# Nanobody variants against a DUF86 domain-containing protein

The target was a DUF86 domain-containing protein from Campylobacterota.

Target sequence: MFKSNRDYKLYIEDIAFECKNIKKFIENITYGEFTENLEKVYAVAKAFENIGEAVKNIPKGLTENYPEIPWSEIAKMRDVLTHHYFGVDDKVLWDTLDEDFDEFEKAVNDMLSKLDNKS

Starting nanobody, numbered sequentially along the chain: EVQLVESGGGLVQPGGSLRLSCAASGFTFRWWAMSWVRQAPGKGLEWVATISGFFSGKYYVDSVKGRFTISRDNAKKSLYLQMNSLRAEDTAVYYCARNDASGDDPRSGLNAEHRGQGTLVTVSS

Predicted structure:
């Protein structure tokens, strides 16, 4: 099955959607509040899993235009989040959600805007 | 504006210890895999160790396993290499490197676009 740029555009849209969901899930809460809310922890973890899987489907020709984003490390995020050693994944989830996450979301949205111009 | 500045090199006797540091700025440090690579006199660049950004993985070339420890402090945006039981063959200029955005191999730090100026480690009697 041949994939068109429309096919991988859907994966990029999924990443943008998950980024917005993550920010909504953690809005106005502390790390302590996050860890006490298992539903939010699972929702954020699932969103990062989905992001990691979707990133694997973005052509390298597109990701090469954003060399400031560590695409390979992001693709591997799922493995970190599914290994549950003494609560490490909660802290990894939370520490990922900083200004650097905003830079990732910005890059994804920029990529989408360029694809929309070519649809 | 990616900057990597190595320090902590020097002259040390065989069997001694040394701790290298790398101060990083201008990028999303905690997200990136980081490496130490070295160049011995008259030799090419050799990969030494890598530490993942998200993943807790630490990877070493066989010749340093059990003697060297890579670590990082994301709050201080710093990468470290603790070198114990040093040998004459460890003599080299050591470089801090940011791994490639698309590299799956820990050794991809050898081809890193962003590398510091290096710090000299001399192991000599």

All structures and binding effects described here were predicted, not measured.

## The CDR3 edge and the surface around target Glu73

D104G removed a CDR3 side chain that only grazed target Ser72 and Lys76. The variant ranked lower than its parent, the starting design, and was dropped. It could not be placed reliably on the target, but glycine may have loosened the loop or removed a weak attraction to the lysine.

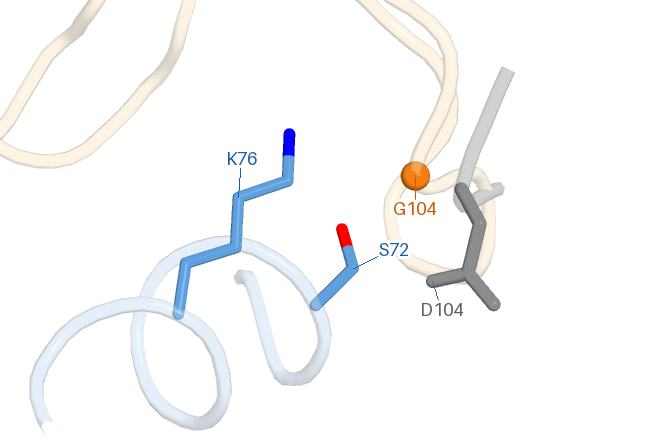
D104G beside target Ser72 and Lys76, with the old side chain in gray, the new residue in orange and the target in blue. In every panel, a dashed line is a polar contact in that particular model; the text goes by what most predictions agree on, which may be fewer bonds.

W32V+A33R changed CDR1, where Trp32 lay against target Glu68, Ile69 and Pro70, and Ala33 against target Glu73. The pair was predicted to diminish binding and was not kept. No dependable pose emerged. Valine may have covered too little of the target loop, or arginine may have been too bulky.

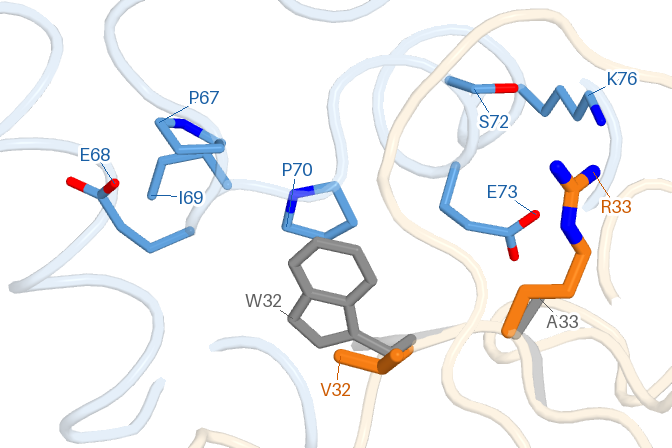
W32V+A33R laid onto the parent's pose, with target Pro67 to Pro70, Ser72, Glu73 and Lys76.

S52T added a methyl group to a CDR2 serine in marginal contact with target Glu73. This variant was predicted to bind worse, so serine stayed. Its placement was uncertain, and the light original contact did not explain the loss.

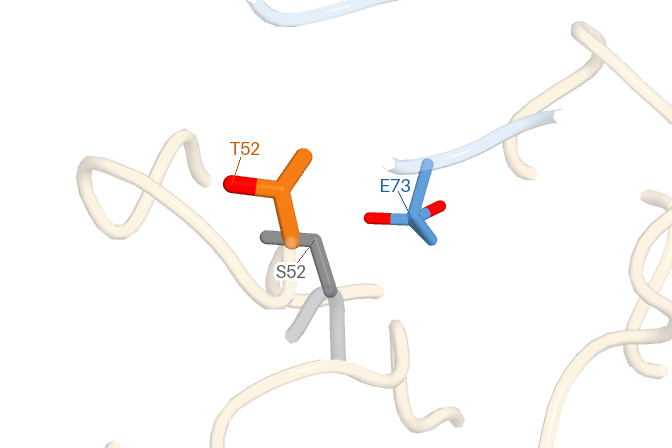
S52T beside target Glu73.

## The CDR3 backbone pairing and its surroundings

A101S altered a CDR3 residue that rested on target Pro67 and formed backbone-to-backbone hydrogen bonds with target Trp71 and Ser72. The edit was predicted to boost binding, and the variant became the parent. Ser101 kept those contacts and added hydrogen bonds to the backbone of target Ile69 and, through its own backbone, to target Ser72. A small hydroxyl probably suited the exposed main chain without disturbing the pairing.

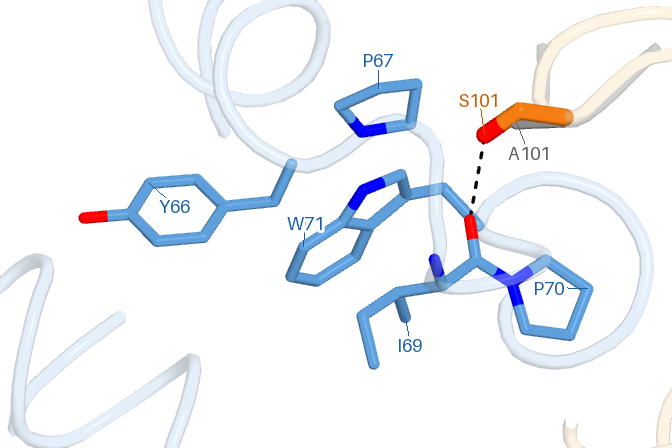
A101S among target Tyr66, Pro67, Ile69, Pro70 and Trp71.

A33N+D104Y enlarged both the alanine against target Glu73 and the aspartate near target Ser72 and Lys76. The variant ranked far lower and was set aside. Crowding at either site was plausible, but there was no reliable pose to show it.

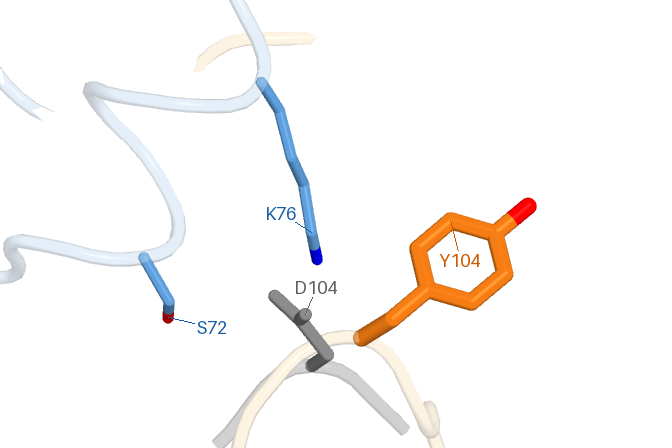
D104Y laid onto the parent's pose, beside target Ser72 and Lys76.

## The CDR1 tryptophans and neighboring loops

W31F+S52M replaced binder Trp31, which nestled among target Pro70, Ile74, Thr96, Asp100, Phe101 and Phe104, along with the serine near target Glu73. Predicted binding was far worse, and the parent stood. The variant had no convincing placement. Phenylalanine may have underfilled this largely hydrophobic pocket, although methionine could also have contributed.

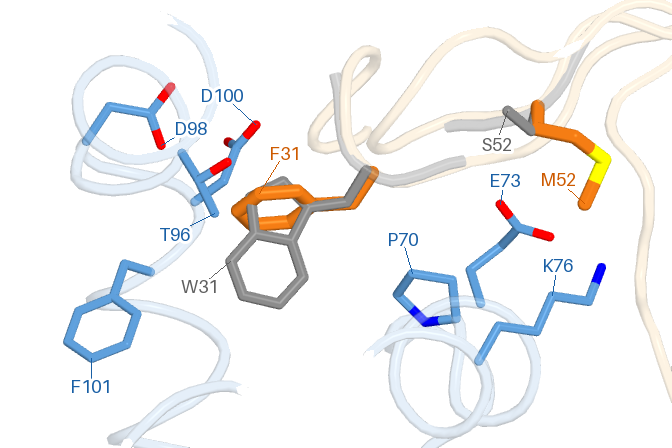
W31F+S52M laid onto the parent's pose, with target residues including Pro70, Glu73, Thr96 and Phe101.

R30S+W32V shortened two CDR1 residues. Arg30 had formed a salt bridge with target Asp98 and leaned on target Asp95, hydrogen bonding to its backbone, while Trp32 had covered target Pro67 through Pro70. Together the edits were predicted to diminish binding greatly, and the variant was dropped. With the pose unresolved, the loss of charge could not be separated from the loss of aromatic surface.

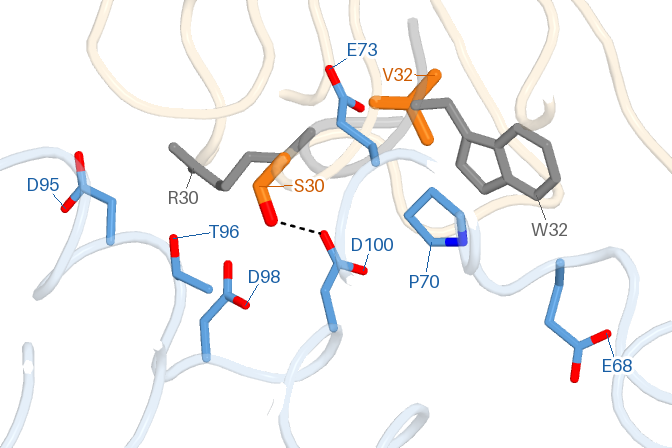
R30S+W32V with target residues including Glu68, Pro70, Asp95 and Asp98.

S56G+G103N changed a CDR2 serine with no consistent target contact and a CDR3 glycine whose backbone hydrogen bonded to target Ser72. The variant ranked higher, and both edits were carried forward. Asn103 preserved the backbone bond. Elsewhere, binder Thr28 gained contact with target Glu99 and a hydrogen bond to target Asp100, and binder Trp31 bonded to the backbone of target Thr96. CDR1 may therefore have seated better, though neither edit could be credited alone.

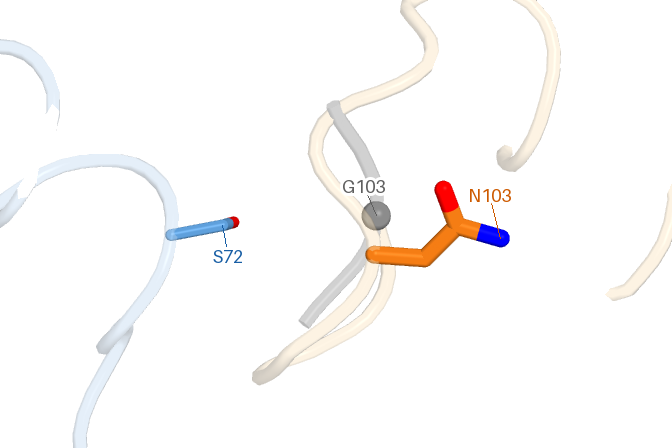
G103N beside target Ser72.

R30S+W31I replaced the arginine that engaged target Asp95 and Asp98, and the pocket tryptophan, which now also reached target Phe48. This variant ranked far lower and was discarded. Its pose was unreliable, but isoleucine lacks both the broad face and the hydrogen-bond donor of an indole ring, a likely cost in this pocket.

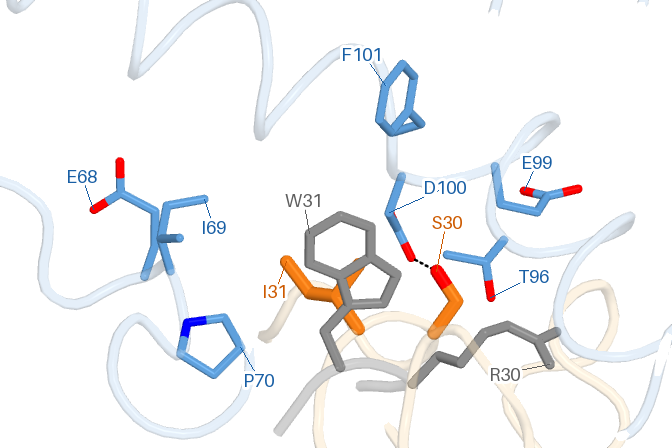
R30S+W31I with target residues including Pro70, Thr96, Asp100 and Phe101.

## CDR2 and CDR3 along the target helices

F54I+D100N exchanged a CDR2 ring that touched target Glu73, Ile74, Met77 and Thr96, and neutralized binder Asp100, which only skimmed target Ser72. The variant was predicted to bind better and became the parent. Ile54 contacted only target Met77, and binder Asp104 lost a backbone hydrogen bond to target Lys76, so the contacts did not explain the gain. Removing a negative charge near an acidic surface may have helped.

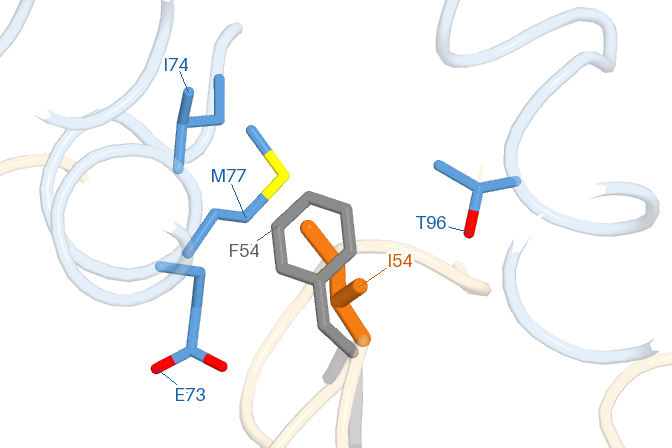
F54I with target Glu73, Ile74, Met77 and Thr96.

W31H+S102Y put a smaller ring in the tryptophan's pocket and a large one in place of a CDR3 serine that brushed target Lys60, Thr63, Trp71 and Ser72. The pair was predicted to diminish binding sharply and was not retained. No trustworthy pose resulted. Histidine may have been too small and polar, or tyrosine too large.

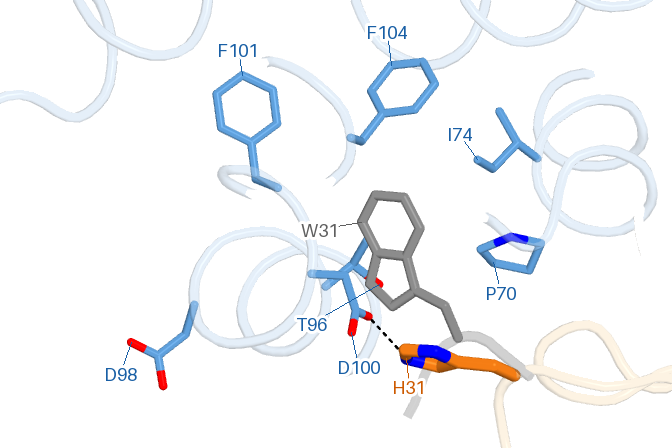
W31H with target residues including Pro70, Ile74, Thr96, Phe101 and Phe104.

S102N changed that same loosely engaged serine alone. It ranked higher and was carried forward. Asn102 lay against target Trp71 and hydrogen bonded to target Thr63, while its backbone bonded to target Lys60 and Ser72. The longer polar side chain apparently bridged a gap that serine had left open.

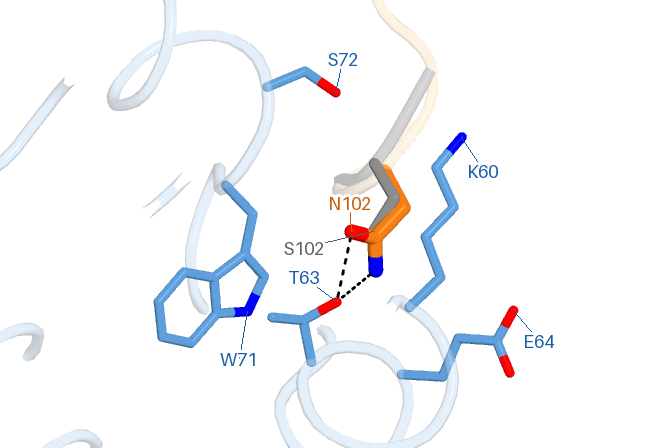
S102N among target Lys60, Thr63, Glu64, Trp71 and Ser72.

## The polar rim

R30S+G57D removed the arginine contacting target Asp95 and Asp98, and added a carboxylate at a CDR2 position with no lasting target contact. The combination was predicted to boost binding and became the parent. Ser30 hydrogen bonded to target Asp98, and Asp57 to target His83. Binder Trp31 gained target Pro70, Met77 and Asp98 while losing Phe48, and binder Phe55 lost target Met77 and Leu81. The salt bridge was thus dispensable here, suggesting that the tryptophan edits drove the earlier losses involving R30S.

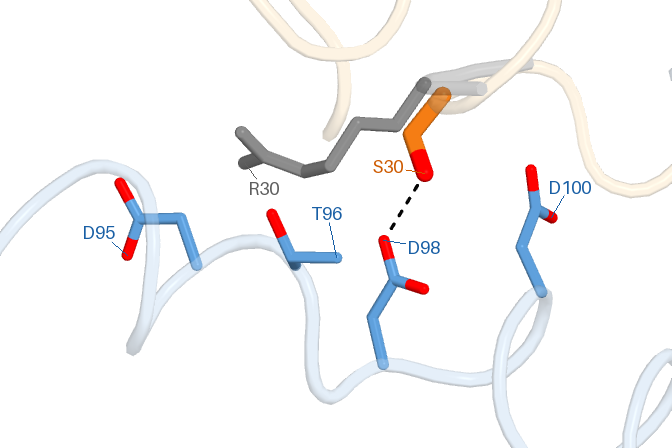
R30S with target Asp95, Thr96, Asp98 and Asp100.

S30H+S101H replaced the serines that hydrogen bonded to target Asp98 and to the backbone of target Ile69. Predicted binding was essentially unchanged, so the parent stayed. His30 held target Asp98 and added Asp95, while His101 kept the backbone pairing but traded the bond to target Ile69 for one to Glu64. Binder Phe55 and Asn102 also gained contacts, whereas Trp31 lost target Pro70. The gains and losses may have balanced.

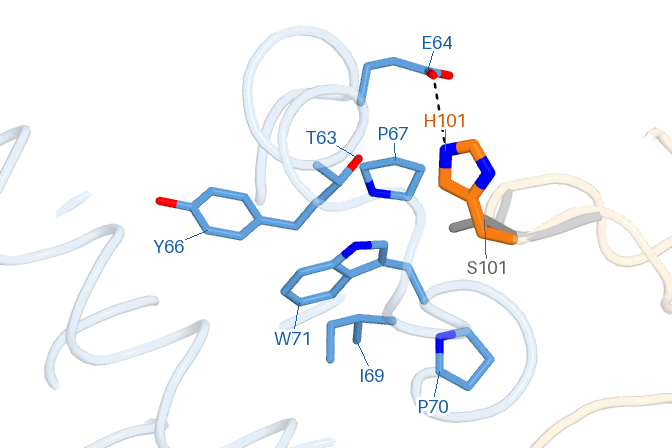
S101H with target residues including Glu64, Pro67, Ile69 and Trp71.

## Target Glu73 and the adjacent pocket

A33R, this time alone, replaced the alanine resting on target Glu73. The variant ranked far lower and was dropped. Arg33 formed a salt bridge with that glutamate but also approached the like charge of target Lys76. Binder Phe55 lost target Lys76 and His83 while gaining Leu81, and binder Asp57 lost its bond to His83. Repulsion and disturbed CDR2 contacts probably outweighed the salt bridge.

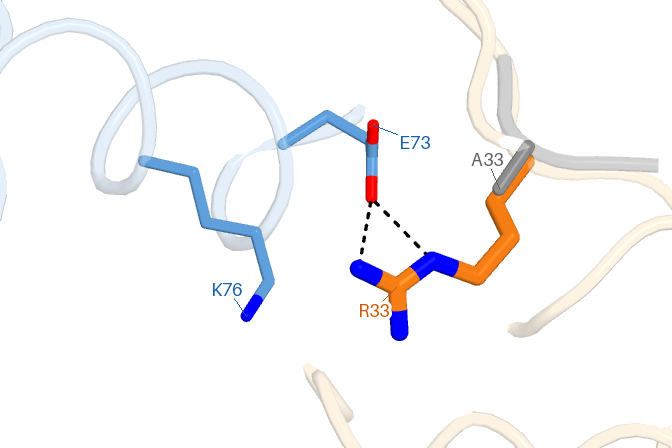
A33R beside target Glu73 and Lys76.

W31F+G53D changed the pocket tryptophan, by now hydrogen bonded to target Thr96, Asp98 and Asp100, and a CDR2 glycine whose backbone bonded to target Glu73. The variant was predicted to bind far worse and was not kept. Phe31 stayed in the pocket without those hydrogen bonds, and Asp53 brought a negative charge close to target Glu73. The pose shifted, giving CDR1 some new contacts but breaking the hydrogen bonds of binder Thr28 and Ser30. Either edit could have been responsible.

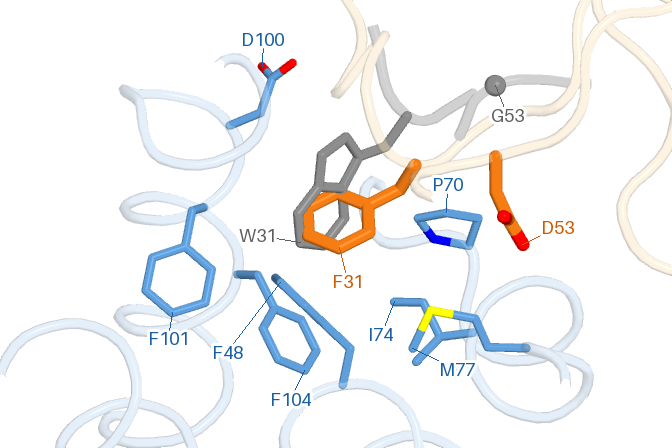
W31F+G53D with target residues including Phe48, Pro70, Ile74, Phe101 and Phe104.

## The whole interface

The best design carried R30S+F54I+S56G+G57D+D100N+A101S+S102N+G103N. It ranked far higher than the start, and its interface was predicted with confidence.

Final sequence: EVQLVESGGGLVQPGGSLRLSCAASGFTFSWWAMSWVRQAPGKGLEWVATISGIFGDKYYVDSVKGRFTISRDNAKKSLYLQMNSLRAEDTAVYYCARNNSNNDDPRSGLNAEHRGQGTLVTVSS

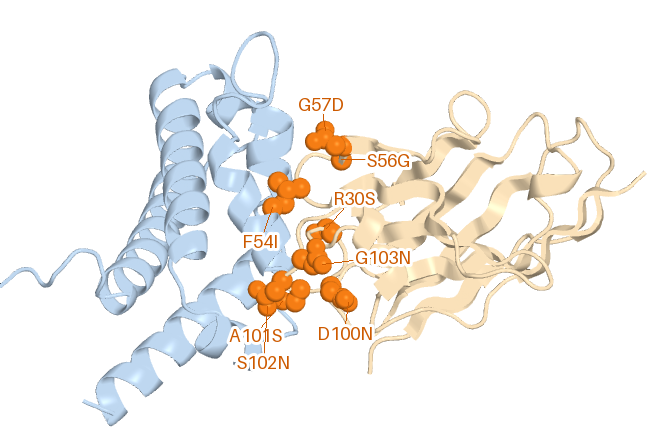
The final complex, with the target in pale blue, the binder in pale orange and side chains that differ from the start as orange spheres.

The predictions favored tryptophan at binder position 31, filling the pocket around target Ile74, Phe101 and Phe104 and hydrogen bonding at its edge, with Trp32 covering target Glu68 to Pro70. Every variant lacking either tryptophan ranked lower, although each carried a second edit. In CDR3, the predictions favored backbone pairing with target Trp71 and Ser72, supported by modest polar side chains: serine at 101 and asparagine at 102. The best design also set hydrophobic residues at 54 and 55 against target Met77 and Val80, and polar ones at 28, 30 and 57 toward target Asp100, Asp98 and His83, respectively. Its framework Lys77 formed a salt bridge with target Glu99.

Near target Glu73, the predictions favored keeping binder Ala33, Ser52 and Gly53 small and uncharged, with single-edit evidence only at 33 and 52. They argued against shrinking either tryptophan, replacing binder Asp104 with glycine, or making a salt bridge to target Glu73 that also places a positive charge beside target Lys76.